# Designing a minibinder against a halobacterial polyketide cyclase

The target is a polyketide cyclase from Halobacteria, possibly a single domain of the full protein.

Target sequence: MREVTVSRTIDVSPATLQKRLDPATIIEAEGSFTVVDIDEDETTGATTVVASGPGMQLPLEFEEREDAIYYTQAGEQGPFSHMETWLEFESMAERMQGQDQQQGRQQDPQQQHSQTHLTLRSAVSLAAPLPFGDRIAAWKRKGELQRALETFAEELE

The starting design is a 63-residue minibinder: DDDDDDDDEERDRLLRQLTRIVRYLSGDDPDRAYKLVRFTVKKYGGSEKFRKRVRRILSYVSQ

The predicted pose of the binder on its target:
Amino acid sequence: MREVTVSRTIDVSPATLQKRLDPATIIEAEGSFTVVDIDEDETTGATTVVASGPGMQLPLEFEEREDAIYYTQAGEQGPFSHMETWLEFESMAERMQGQDQQQGRQQDPQQQHSQTHLTLRSAVSLAAPLPFGDRIAAWKRKGELQRALETFAEELE
Amino acid sequence: DDDDDDDDEERDRLLRQLTRIVRYLSGDDPDRAYKLVRFTVKKYGGSEKFRKRVRRILSYVSQ
Repeated sequence: MREVTVSRTIDVSPATLQKRLDPATIIEAEGSFTVVDIDEDETTGATTVVASGPGMQLPLEFEEREDAIYYTQAGEQGPFSHMETWLEFESMAERMQGQDQQQGRQQDPQQQHSQTHLTLRSAVSLAAPLPFGDRIAAWKRKGELQRALETFAEELE
Repeated sequence: DDDDDDDDEERDRLLRQLTRIVRYLSGDDPDRAYKLVRFTVKKYGGSEKFRKRVRRILSYVSQ
């Protein structure tokens, strides 16, 4: 199991950004799969997504949380034995408070409530016993998440 | 036929899993993914027939 984390400031508020990031937007911004089916289970509140790639399908389960979106690989059809991903939304105002805002020495705070510090975090393992496979999968996930952040900044700001 | 490599449904399942993994990994850095997977299968793989099938799959993803 390996974990990767990437983050970026995006010039839109956390509530707006989270509302605009639906499962298809997220998965397709990563650049490896195309969403071919979405099913919302009203009984559990979970959203099931089927993504399609070169010669494979990747079923995913999405869950919306307060200030976060979570998804994971469903079943054993995809390339992972385990994959979880978190999108974590924090306003720049909240982030600056966590860094000990000092008296009389502030950066300009008036835009911090309209900006998001978006963090993407993913934990992965491959479905087969390959040495160093988890490290390679983590490297690829990092590239996918970086592409997603760039796409979000270009298209959702 | 003393060689177990052709008769096992588990071998066919492993080949399908490896095919999916190789296709997934090779999209961004096919040379690194190809070399590591090829080395892994050579060291830990089964019969030479199984290794030949895996090498054929890897040649498709390496260009």

The site combines target loops, including S32–F33, P54–G55, E76–P79 and A127–F132, with neighboring strands and the helical stretch from G133 to R147. Every structure and binding outcome described here is computed, not measured.

## G27A + R32K

The predicted verdict on G27A + R32K is neutral for binding. Neither the start nor this variant, altered in helices 1 and 2, docks convincingly, so there are no reliable contacts to compare. The start remains the working design.

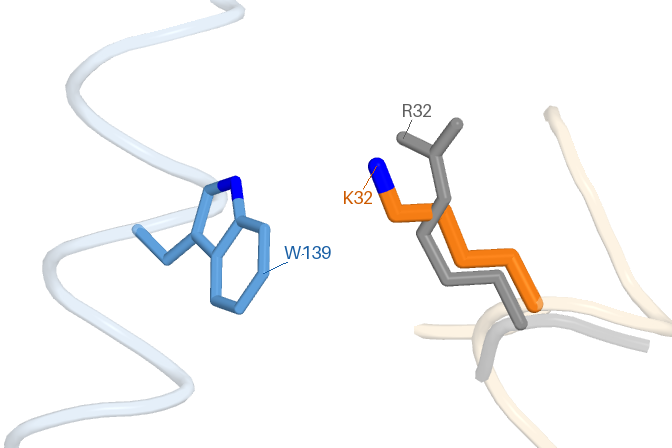
R32K near target W139, with the old binder overlaid on the new pose; old side chains are gray, new ones orange and target residues blue. Throughout, dashed lines are the polar contacts of just the one model drawn; the description keeps to bonds found in a majority of the models.

## T40V

With T40V, predicted affinity holds. Trading a hydroxyl for a methyl in helix 2 leaves the placement uncertain, and the substitution is dropped.

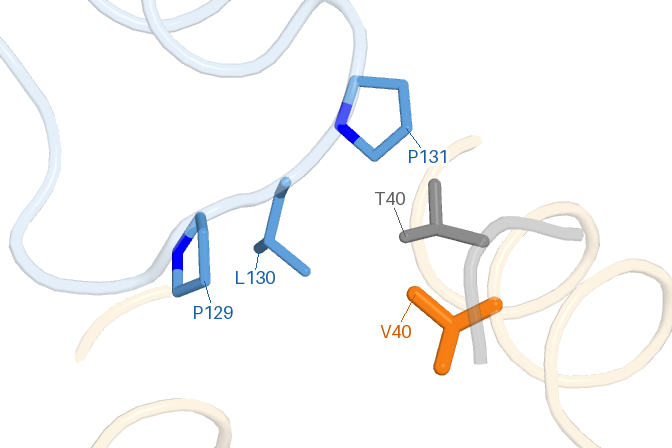
T40V with target P129, L130 and P131.

## Y24W + K35F

The predicted effect of Y24W + K35F is favorable, and both enter the working design. A credible pose emerges: W24, in helix 1, nestles among target F33, P79, F80, A137, K140, R141 and E144. It hydrogen-bonds to E144 and, through its backbone, to K140. The large indole plausibly anchors the binder, offering both nonpolar surface and a hydrogen-bond donor. F35, in helix 2, has no persistent contact here, though its contribution cannot be separated.

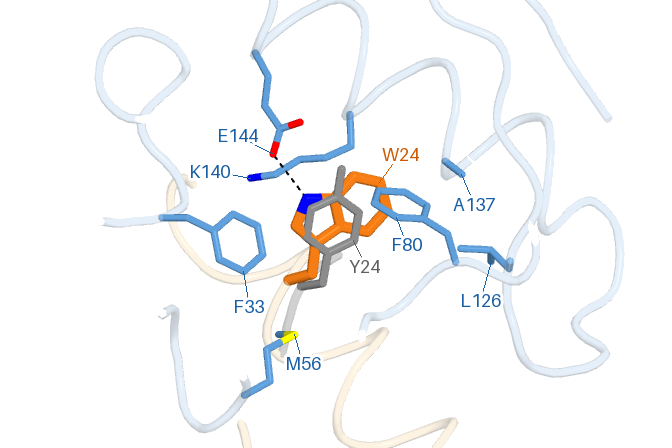
Y24W among target F33, F80, A137, K140 and E144.

## Q17K + G27Q

The Q17K + G27Q variant is expected to engage the target more strongly, and both helix 1 substitutions stay. K17 rests against target A127, which glutamine only grazed. Where glycine merely brushed target K140, Q27 hydrogen-bonds to it and to the S32 backbone, while touching S32 and P54. Glutamine's reach and amide seem well suited to bridging these regions.

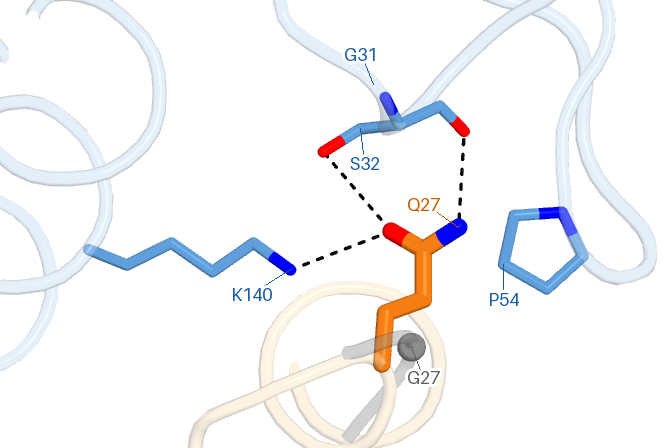
G27Q with target S32, P54 and K140.

## L14Q + K43E

The computed outcome of L14Q + K43E is no real change in binding. Marginal contacts with target A128 and P131 disappear, and the pose shifts. Binder R20 loses hydrogen bonds to the target's E76–Q77 backbone, while K17 gains bonds to E76 and G78, perhaps compensating. Neither substitution is kept.

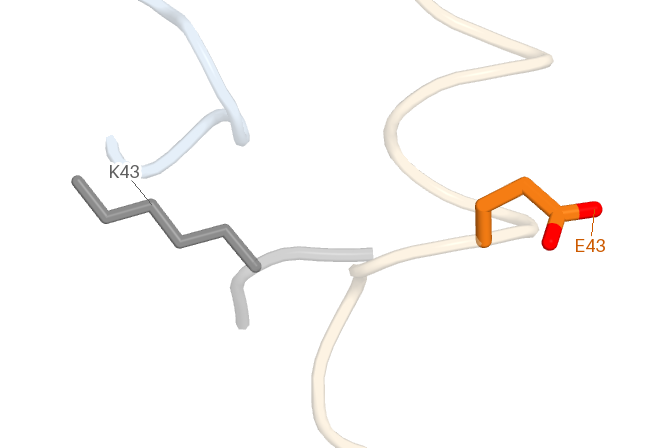
K43E, with the old binder overlaid on the new pose and no target residue near enough to draw.

## K17H + R20K

The model says K17H + R20K leaves the interface intact. H17 still meets target A127, and K20 reproduces arginine's contacts, including backbone hydrogen bonds to target E76, Q77 and G78. Either basic side chain can apparently serve that loop. The working design is unchanged.

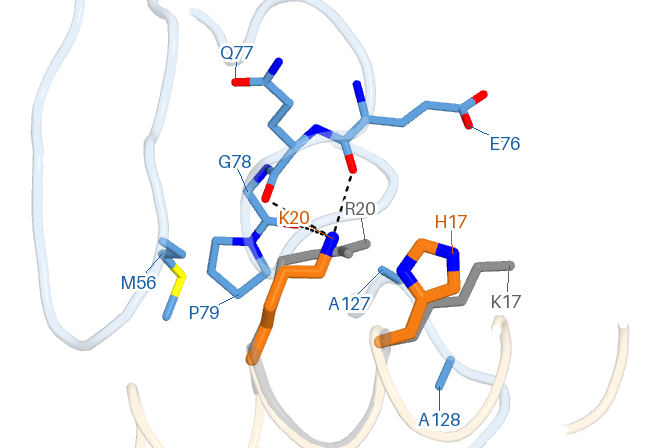
K17H + R20K with target M56, E76, Q77, G78 and A127.

## D29S

For D29S, the predicted verdict is stabilizing, and it is adopted. In the loop after helix 1, aspartate had no lasting target contact, whereas serine lies against target W139. Binder K17 also reaches target A128. A small, uncharged residue probably sits more comfortably beside the aromatic ring.

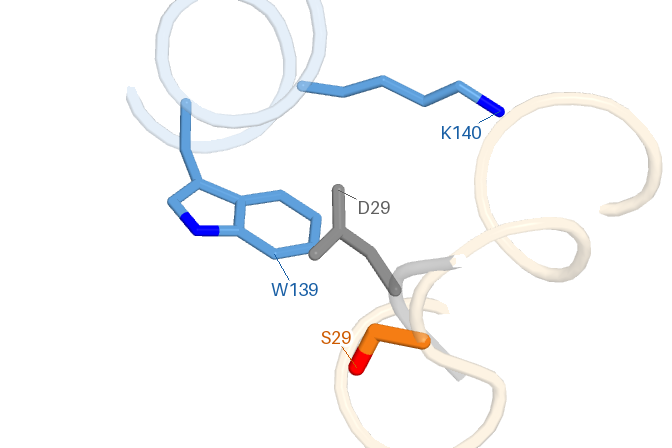
D29S with target W139 and K140.

## R23H + D28Y + T40L + Y44M

As a result of R23H + D28Y + T40L + Y44M, predicted affinity falls sharply, and the set is discarded. Y28, in helix 1, still touches target W139 and K140 but forfeits aspartate's salt bridges to K140 and R147. M44, in helix 2, exchanges a hydrogen bond to the target P129 backbone for nonpolar contacts. H23 adds a backbone bond to target P54 and L40 reaches I136, yet these gains apparently cannot offset the lost polar interactions.

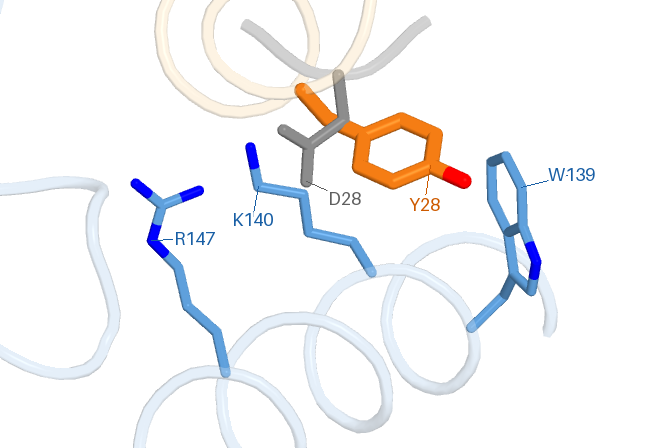
D28Y with target W139, K140 and R147.

## K17R + D28G

The modelled effect of K17R + D28G is strongly detrimental, so neither is retained. R17 keeps target A127 but loses A128, and binder R20 loosens its hold on the target's E76–G78 loop. G28 surrenders all of aspartate's contacts and may also destabilize helix 1. The recurring loss of those salt bridges implicates D28, without isolating it.

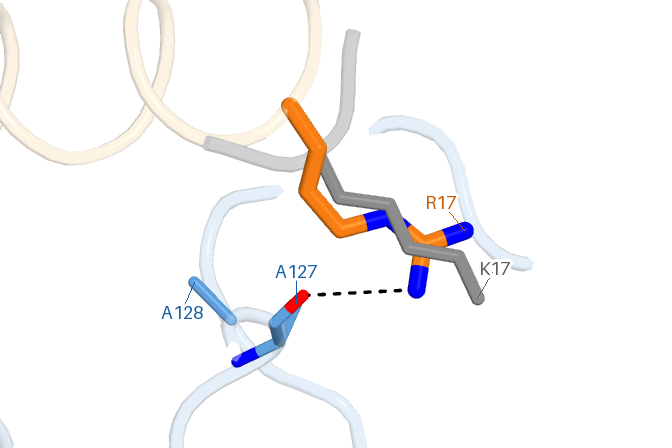
K17R with target A127 and A128.

## L18S + I21V + R32Y + F35I

Predicted engagement fades substantially with L18S + I21V + R32Y + F35I, which is rejected. In helix 1, S18 loses target L130, and V21 loses P79, A128 and L130. In helix 2, Y32 loses target W139, and I35 gives up the F132 contact that F35 has by now acquired. Shrinking several hydrophobic side chains probably leaves this nonpolar surface poorly covered.

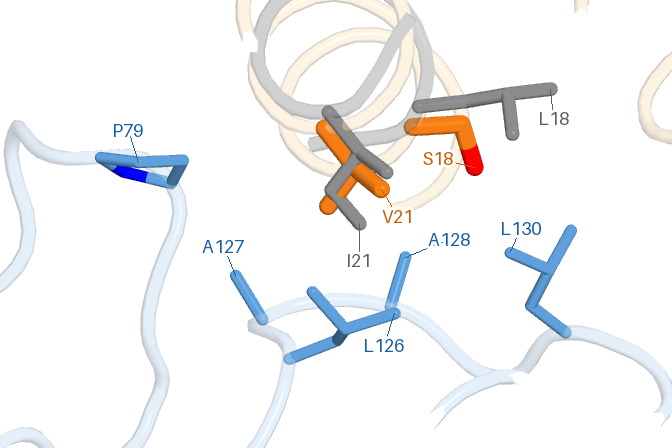
L18S + I21V with target P79, L126, A127, A128 and L130.

## R20I + F39A

The predicted outcome of R20I + F39A is a gain in binding, and both join the working design. I20 abandons arginine's hydrogen bonds to the target's E76–G78 backbone, retaining M56 and picking up P79. In helix 2, A39 meets target P131, whereas phenylalanine met F132. Nonpolar packing can evidently stand in for those bonds, though either substitution could supply the gain.

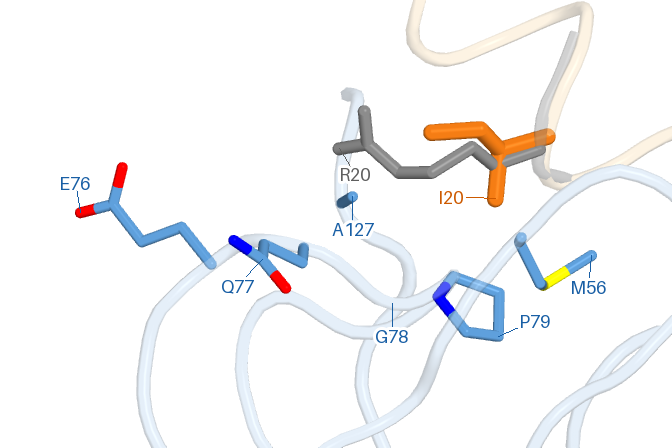
R20I with target M56, P79 and the E76–G78 loop.

## K17H + T19A

According to the model, K17H + T19A leaves binding much the same. H17 trades lysine's hydrogen bond to the target E76 backbone for contact with A128, while binder position 19 stays off the interface. Histidine again seems tolerable, but the pair is not adopted.

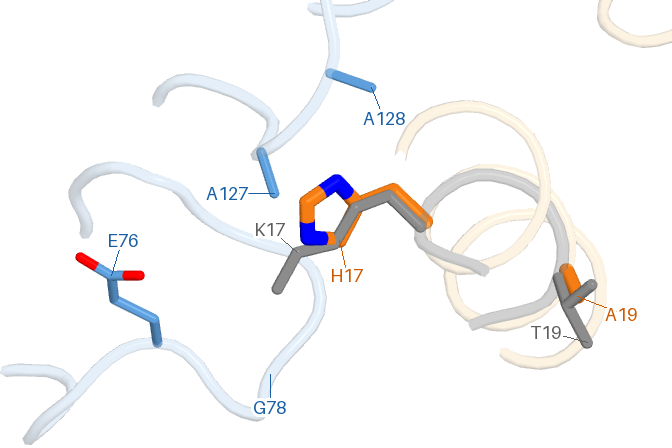
K17H + T19A with target E76, G78, A127 and A128.

## W24Y + F35D

The computed verdict on W24Y + F35D is severely destabilizing. The binder adopts a different pose, with neither residue steadily contacting the target. Tryptophan's extensive network vanishes, along with phenylalanine's packing against target F132 and I136, a poor environment for a carboxylate. This supports an anchoring role for W24, although both positions change. The working design keeps W24 and F35.

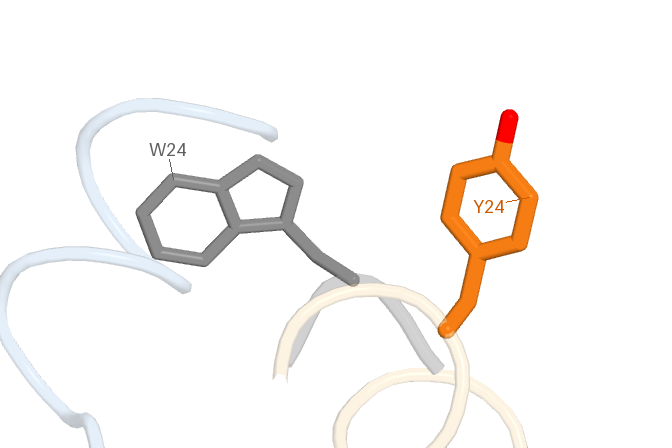
W24Y, with the old binder overlaid on the new pose and no target residue close enough to show.

## Q27R + R32Y

With Q27R + R32Y, expected affinity decreases, and both are set aside. R27 bonds to the target G31 backbone but loses glutamine's links to S32, P54 and K140, possibly because it is repelled by that lysine. Y32 preserves contact with target I136 and W139, while binder D28 loses packing against W139 and K140.

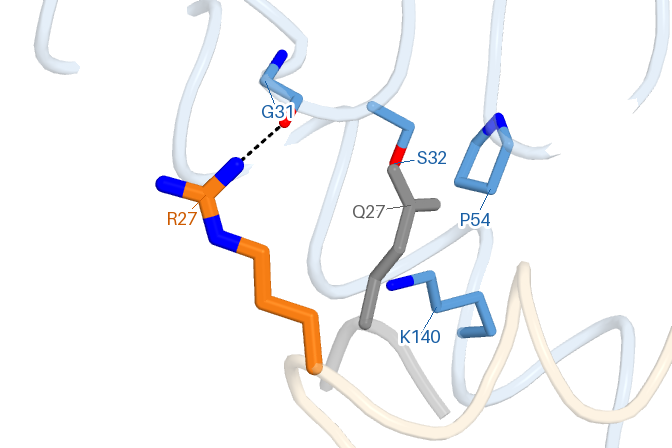
Q27R with target G31, S32, P54 and K140.

## R23T + R32Y + L36I + Y44N

The predicted effect of R23T + R32Y + L36I + Y44N is very unfavorable, and none is carried forward. T23 swaps target G55 for M56, and I36 keeps leucine's partners, L130 and I136. Y32, however, loses target I136 and only skims W139, while the short N44 loses the bond to the P129 backbone. Weaker attachment of helix 2 is a plausible cause.

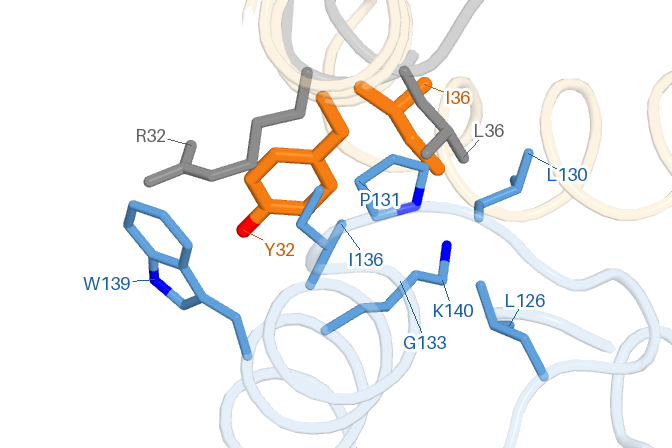
R32Y + L36I with target L130, I136 and W139.

## D12E + L25I + V37A + R56E

The D12E + L25I + V37A + R56E variant is predicted to bind more tightly, and all its substitutions are kept. I25, in helix 1, touches target I136 and K140 just as leucine did, and the other positions lie off the interface. Binder I20 gains target G78 while R23 loses G55. These contacts do not explain the improvement.

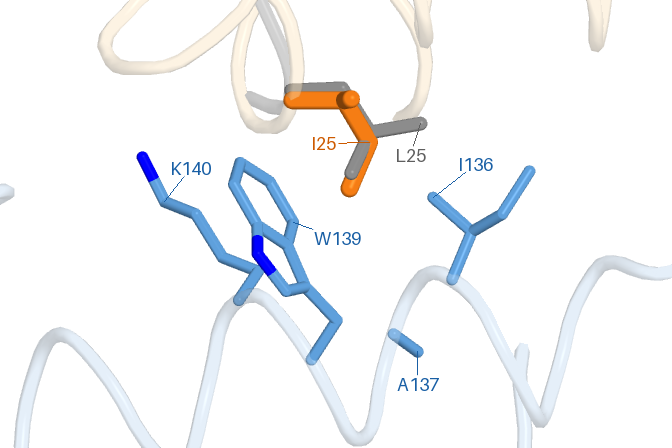
L25I with target I136, A137, W139 and K140.

## The final design

This last variant is the best overall, with a confidently modelled interface and far better predicted binding than the start.

Final sequence: DDDDDDDDEERERLLRKLTIIVRWISQDSPDRAYFLARATVKKYGGSEKFRKRVREILSYVSQ

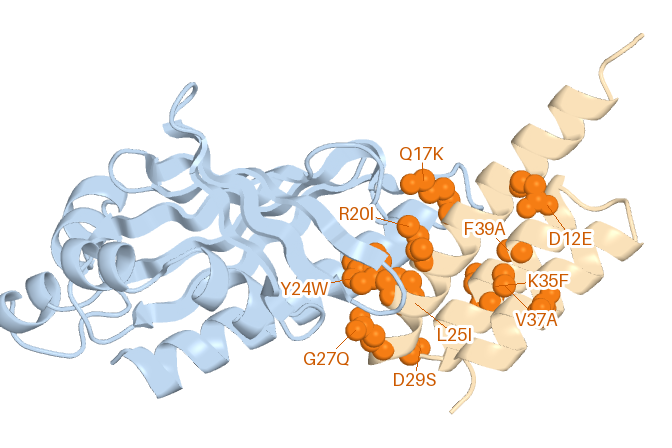
The final complex, with the target pale blue, the binder pale orange and side chains that differ from the start as orange spheres.

## What this target wants from a binder

The predictions favor an interface centered on helix 1, with tryptophan at binder position 24 between target F33, F80 and the K140–E144 stretch. Nearby, they favor glutamine at 27 to bridge target S32 and K140, aspartate at 28 to pair with K140 and R147, and a small, neutral serine at 29 beside W139.

Hydrophobic binder residues L18, I20, I21, I25, F35 and L36 cover the surface formed by target M56, P79, L126, L130, F132 and I136. At the edges, binder R32 lies against target W139, Y44 bonds to the P129 backbone, and position 17 accepts lysine or histidine.

The models argue against removing the charge at binder position 28, shrinking the hydrophobic patch, replacing W24, F35 or Y44, and introducing arginine at 27 or tyrosine at 32. Each warning comes from combined substitutions, so individual blame remains an inference.